A proline sits in one of this target's loops, its rigid ring coming just after an isoleucine and a leucine. The target is a bacterial cytochrome c-type biogenesis protein H Ig-like domain-containing protein, and the design facing it is a 75-residue minibinder.

Target sequence: MKRVVGVTLLAALAVGGWQAWNWVAGGFRLSGTVLVSNRFQKRLETPNMVMFVTAANTGGVPVAVKKFVNPTFPLDWTMAPEDMILPGRDWDGTLDVRVTVNSHGKVGEVRPGDLLGEHRHPVHSGDRSVDVVIDAEAP

Starting binder: MSAFARYFIRDPNQEVLIVLDRRERSLRVRFRPGGEDLVYDSGPAPAVTDESTEAAARKLRDYFFADDAEIEYED

Predicted structure:
Amino acid sequence: MKRVVGVTLLAALAVGGWQAWNWVAGGFRLSGTVLVSNRFQKRLETPNMVMFVTAANTGGVPVAVKKFVNPTFPLDWTMAPEDMILPGRDWDGTLDVRVTVNSHGKVGEVRPGDLLGEHRHPVHSGDRSVDVVIDAEAP
Amino acid sequence: MSAFARYFIRDPNQEVLIVLDRRERSLRVRFRPGGEDLVYDSGPAPAVTDESTEAAARKLRDYFFADDAEIEYED
């Protein structure tokens, strides 16, 4: 009897802990690292640069954006529910991740000279190795 | 209270229309950056509310549009 009660209590605590963890971690999550190609390393040592990590759905609409002021590289980043623009669970489909770096502070207006990078594969919420290399310049 | 609410934001380069369906609790977005038409539909979701839709409109304005862009609301 004592062993059966002890095993049941431990199992209940383990299930309860697992459920609490899943509840906390159940929202939108992405993470990865932003790297810089050698071509652009000096450009990104300039002060007053702003970096944006943007997750967009298959229709190209941004569902989440995160801003980093004066970024230093390599930059480890995470996105969480507070970084979402659009409400609901519309992020649990396929997403594309892009990075922009500029001095004007807007993600939607790409100007000549803005630096760009993208993750080469579609991702889903929960992916942890969403790495982006800044390797392009807007024409 | 209408069945729909609309948020419209524009500047010289781009525009967005956000339509909240209050009965379905769904959000539809038409975003035209540089004239390209991008479309999003949330489907029904409990998190789609008047408050969360207004917050979405403000974030879209703040991130993507000129600082003086106005959010036009129609109920």

Every structure and binding outcome here is computed, and none has been measured. That proline is the target's P87. Each mutant below changes the binder and is compared with the current lead, the best design so far, which at first is the starting sequence.

What does A56S do in the binder's helix?

Prediction: Binding is unchanged, and the starting design stays the current lead. The alanine rests against the target's L86, while the serine hydrogen-bonds to the backbone of neighbouring I85. The binder's Y40 also picks up the target's V63. A small greasy contact and a small polar one appear to be an even trade.

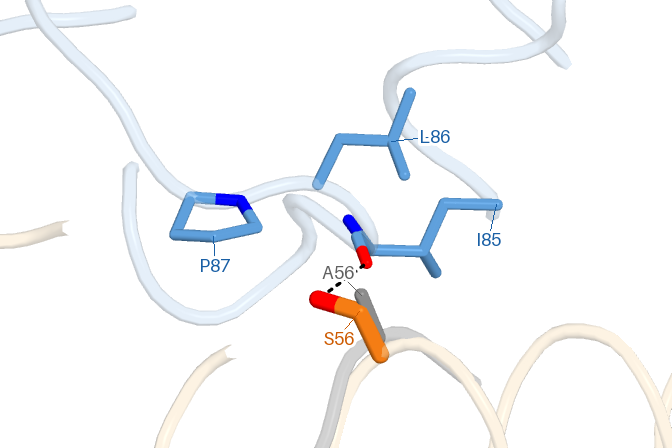
A56S beside the target's I85, L86 and P87, with the old side chain gray, the new one orange and target residues blue. These views use one predicted model apiece and draw its polar contacts as dashes; the text goes by what most predictions agree on, which may be fewer bonds.

How does S52Y, a turn earlier in the helix, compare?

Prediction: This mutant binds more weakly and is dropped. Serine and tyrosine both lie against the target's P87, so the big ring finds no new partner, and the binder's A56 loses touch with the target's L86. The extra bulk may disturb how the helix sits on this loop.

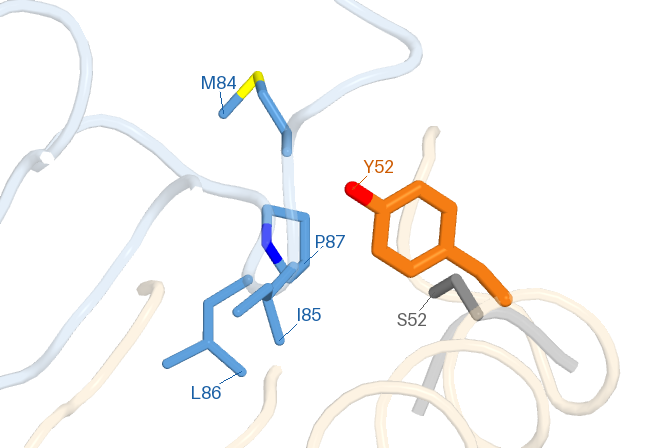
S52Y with the target's M84, I85, L86 and P87.

What happens with A55R?

Prediction: Binding is improved, and A55R joins the current lead. Neither alanine nor arginine has a steady contact with the target from this helix position, and the binder's A56 even slips off the target's L86. The contacts don't explain the gain.

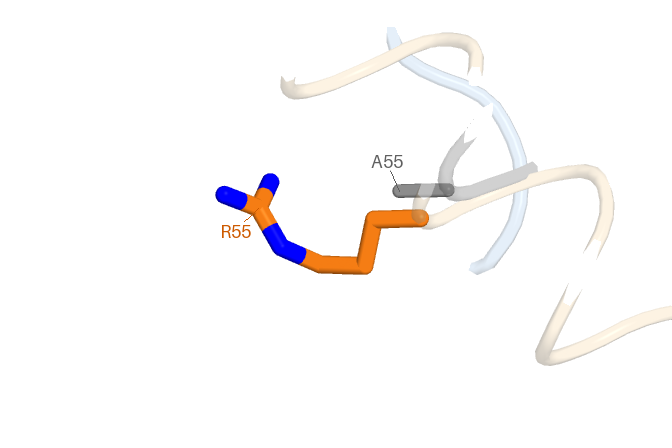
A55R, with no target residue near enough to be drawn.

What about Y40I, in the binder's fourth strand?

Prediction: Binding is reduced, so the tyrosine stays. In the current lead it lies against the target's V61, V63 and L86 and hydrogen-bonds to the backbone of P87. Isoleucine keeps V61 and reaches the target's W91 but gives up the rest.

Nearby, the binder's L38 and A56 gain contacts, while its F31 leaves the target's P62 and its K59 loses a hydrogen bond to the backbone of the target's M84. Tyrosine probably suits this spot because it offers both a broad nonpolar face and a hydroxyl.

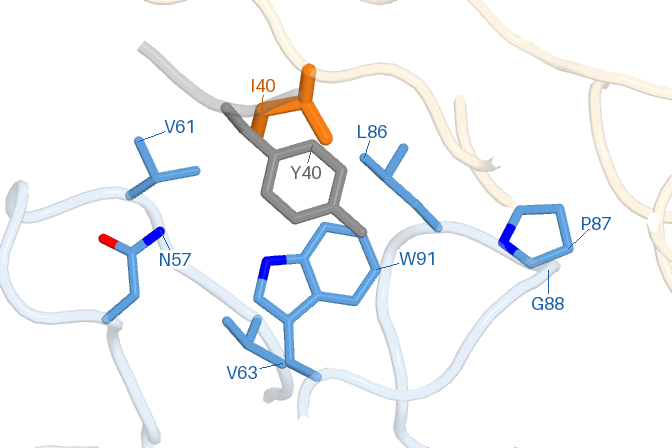
Y40I among the target's N57, V61, V63, L86, P87, G88 and W91.

How does Y63R, further along the helix, fare?

Prediction: The mutant binds far more weakly and is discarded. The binder's Y63 nestles against the target's F52, V65 and V107, and its backbone hydrogen-bonds to that of V107. Arginine loses this and only grazes the target's K106, V107 and G108. A charged, flexible side chain seems a poor match for so greasy a patch.

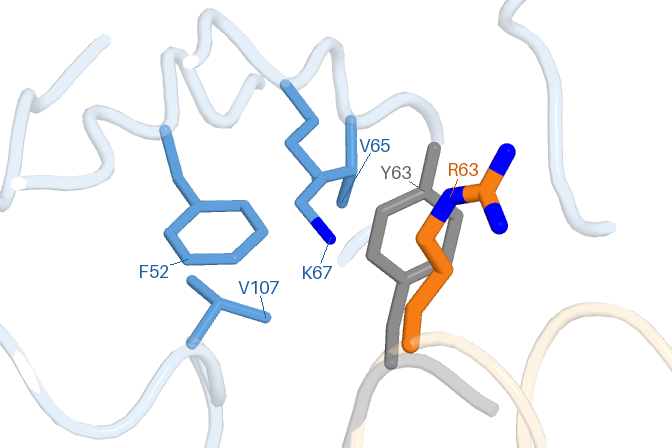
Y63R with the target's F52, V65, K67 and V107.

And Y63V at the same position?

Prediction: Binding is reduced, and the current lead keeps Y63. Valine still touches the target's V107, but the contacts with its F52 and V65 disappear, as does the backbone hydrogen bond. Being nonpolar is apparently not enough when the side chain is this short.

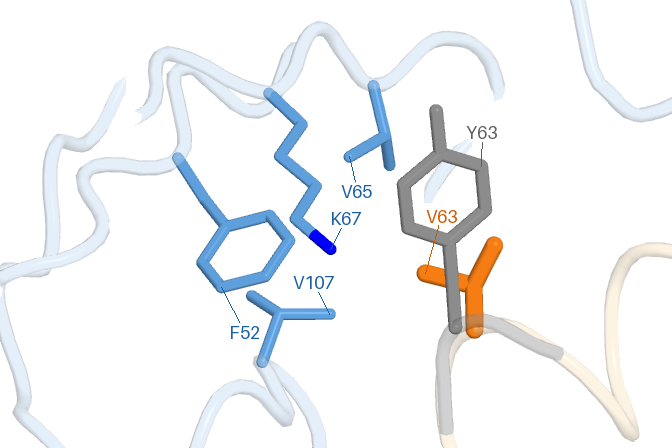
Y63V with the target's F52, V65, K67 and V107.

What is the effect of F64Y next door?

Prediction: Binding is about the same, and the mutation is not kept. The binder's F64 meets the target's P62, V65, I85, V107 and G108. Tyrosine holds on to P62, V107 and G108, which suggests that the ring does the main work and the added hydroxyl is tolerated.

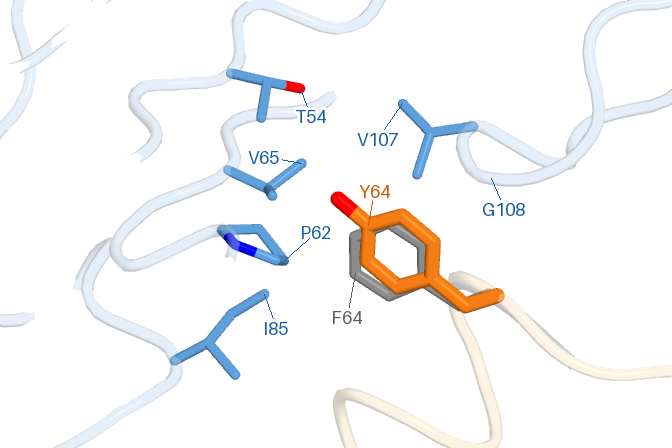
F64Y among the target's T54, P62, V65, I85, V107 and G108.

Does D62N, also in the helix, make a difference?

Prediction: Binding is unchanged, so the aspartate remains. Both residues hydrogen-bond to the target's K106 through the binder's backbone. That bond needs no particular side chain, which may be why removing the negative charge matters so little.

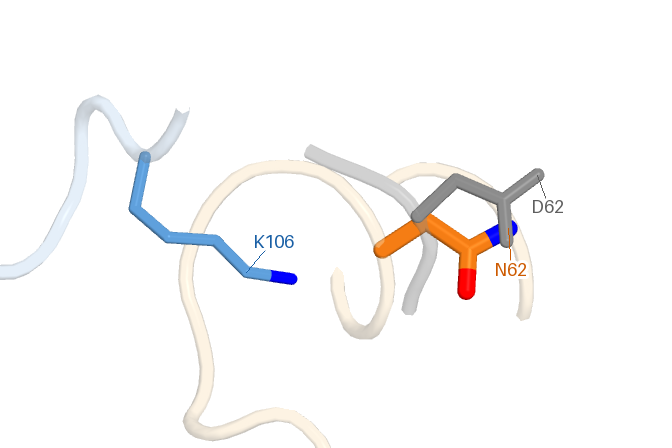
D62N beside the target's K106.

How does F64L compare with the current lead?

Prediction: It binds more weakly and is set aside. Leucine only brushes the target's V107 and G108, losing the phenylalanine's hold on P62, V65 and I85. The binder's F31 gains the target's V61, but its V29 loses L86. Leucine likely lacks the length and flat face to span this surface.

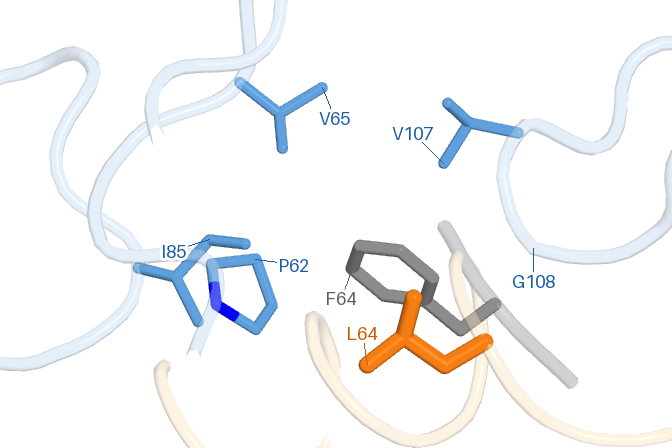
F64L with the target's P62, V65, I85, V107 and G108.

What does F64V give?

Prediction: Binding is reduced, and F64 is retained. Where the ring bridges the target's P62 and V107 loops, valine makes no lasting contact at all. Taken with the tyrosine and leucine mutants, this points to a preference for an aromatic side chain.

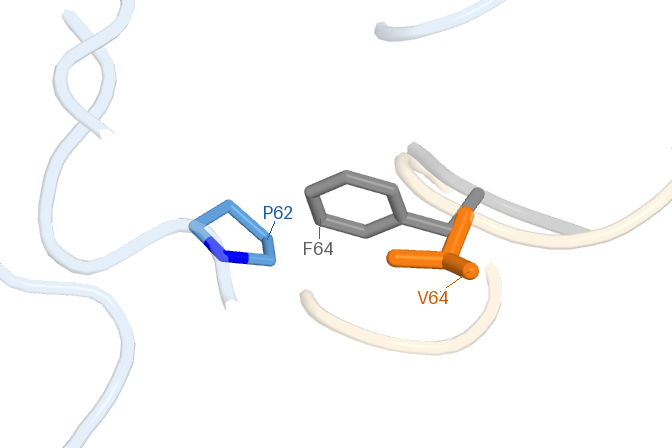
F64V near the target's P62, with the old binder laid onto the new pose.

What about V48I, in the loop leading into the binder's helix?

Prediction: The mutant binds more weakly, so valine stays. Both side chains sit against the target's P87, and nothing else changes among the contacts. The extra carbon may be awkward to fit, but the contacts themselves offer no explanation.

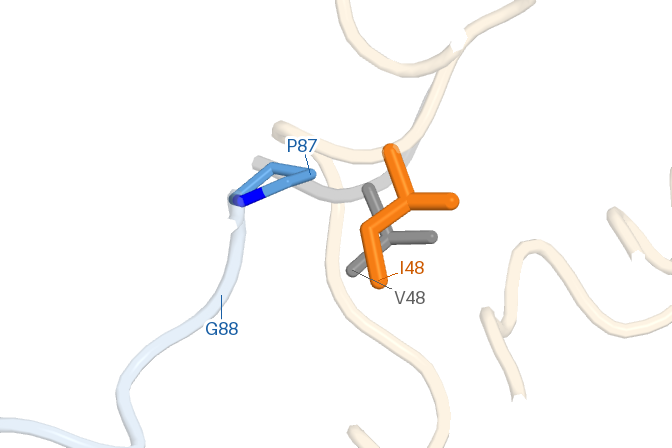
V48I beside the target's P87 and G88.

How does the neighbouring mutation A47D turn out?

Prediction: Binding is improved, and A47D joins A55R in the current lead. Alanine only skims the target's P87 and G88. Aspartate settles against P87 and hydrogen-bonds to the backbone of G88. Glycine leaves its backbone accessible, so a short polar side chain plausibly helps fasten the two loops together.

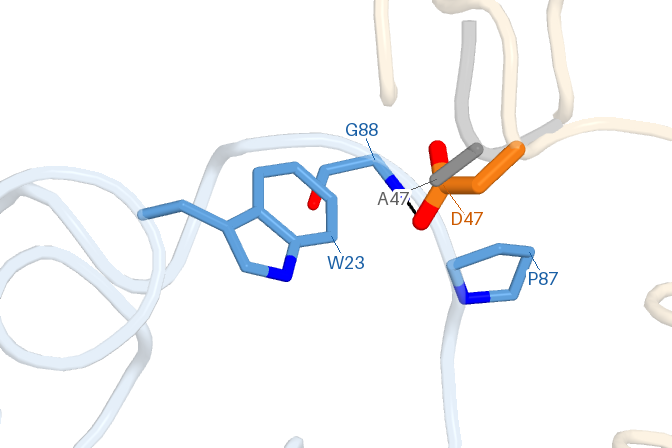
A47D with the target's W23, P87 and G88.

Back in the helix, what does L60F do?

Prediction: This mutant binds more tightly and becomes the current lead, carrying A47D and A55R with it. Leucine touches only the target's I85, whereas phenylalanine reaches V61, P62, I85 and L86. The binder's Y63 also gains I85, though its F64 lets go of the target's V65. The larger ring seems to fill nonpolar space between two target loops.

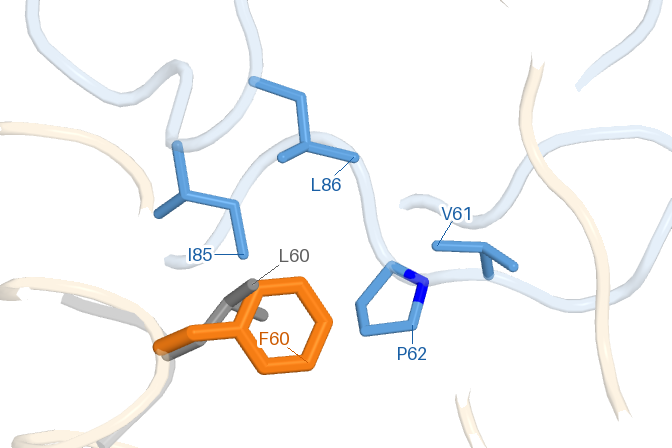
L60F among the target's V61, P62, I85 and L86.

With F60 in place, how does Y63L fare?

Prediction: Binding is essentially unchanged, and the current lead keeps its tyrosine. Leucine gives up side-chain contact with the target's F52 and V107 but retains V65, I85 and the backbone hydrogen bond to V107. Arginine and valine both lost that bond. A nonpolar side chain with enough reach may be all this position needs, although leucine alone was tried alongside F60.

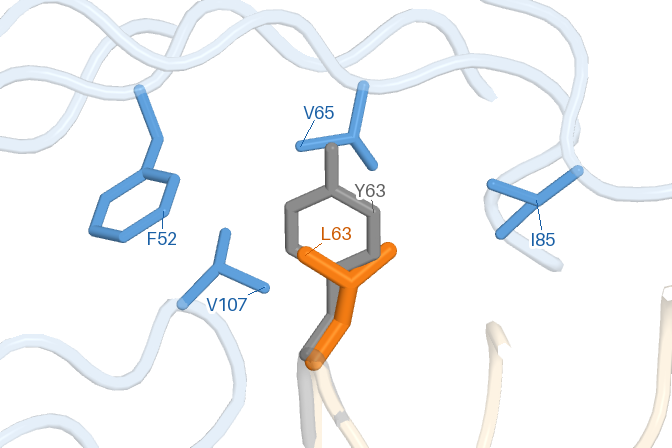
Y63L with the target's F52, V65, I85 and V107.

What happens with A56R?

Prediction: Binding is reduced, and the alanine stays. In the current lead, A56 again touches the target's L86, while arginine lies along I85 and P87 instead. The binder's L38, S42 and K59 find new partners, but its V29, L38 and Y40 lose the target's L86, G60 and V63, respectively. Since serine was tolerated here, the likely trouble is a long, charged side chain unsettling its neighbours.

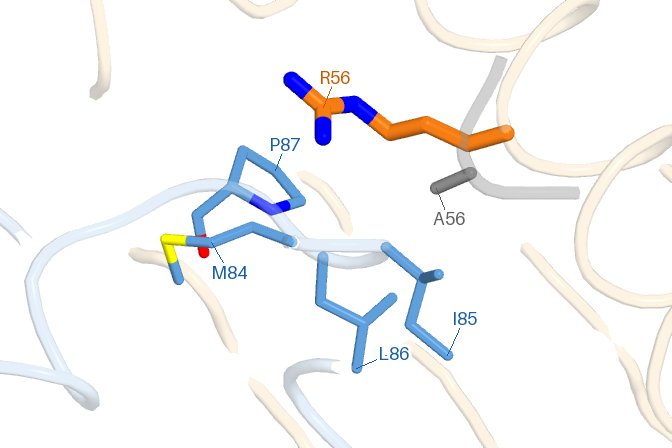
A56R with the target's M84, I85, L86 and P87.

Does N13H, in an early loop of the binder, change anything?

Prediction: Binding stays about level, and the mutation is left out. Asparagine has no consistent contact with the target, and histidine only flicks past its E109. The position seems too peripheral for this swap to matter.

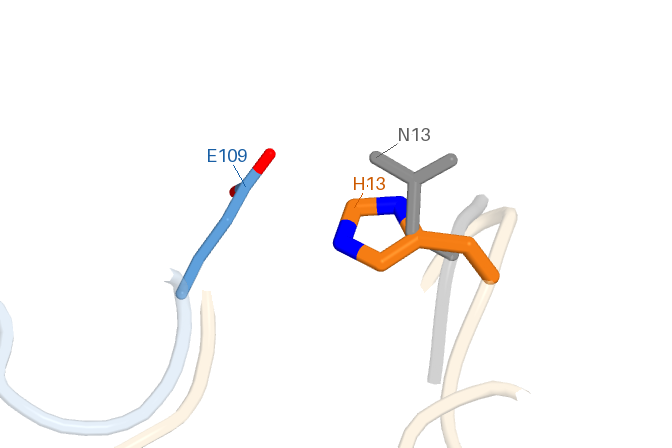
N13H near the target's E109.

The best design overall is A47D/A55R/L60F. It is predicted to bind far more tightly than the starting design, and its interface is modelled with confidence.

Final binder: MSAFARYFIRDPNQEVLIVLDRRERSLRVRFRPGGEDLVYDSGPAPDVTDESTERAARKFRDYFFADDAEIEYED

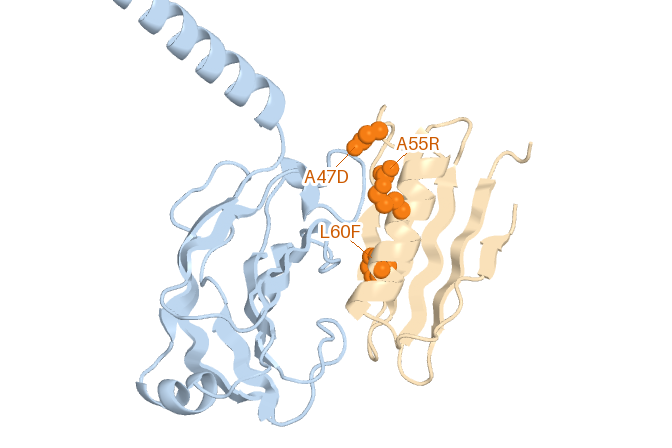
The final complex, with the target pale blue, the binder pale orange and the side chains that differ from the start as orange spheres.

So what does this target want? The predictions favor broad nonpolar coverage, pinned by hydrogen bonds to the target's backbone. On the binder's helix, that means phenylalanine at 60 between the target's V61/P62 and I85/L86, an aromatic ring at 64, and tyrosine or leucine at 63, where the backbone pairs with the target's V107.

Around the target's P87, the predictions favor the binder's Y40 and D47, which hydrogen-bond to the backbones of P87 and G88, with compact residues at binder positions 48, 52 and 56. Arginine at 55 is favored for reasons the contacts don't reveal. The binder also holds the target's K106 through backbone bonds from 62 and 65 and a salt bridge from D67, though only 62 was varied, and it needs no charge.

The changes to avoid, by these predictions, are added bulk at binder positions 48, 52 and 56, smaller aliphatic residues in place of the rings at 40 and 64, valine at 63 and, above all, arginine at 63.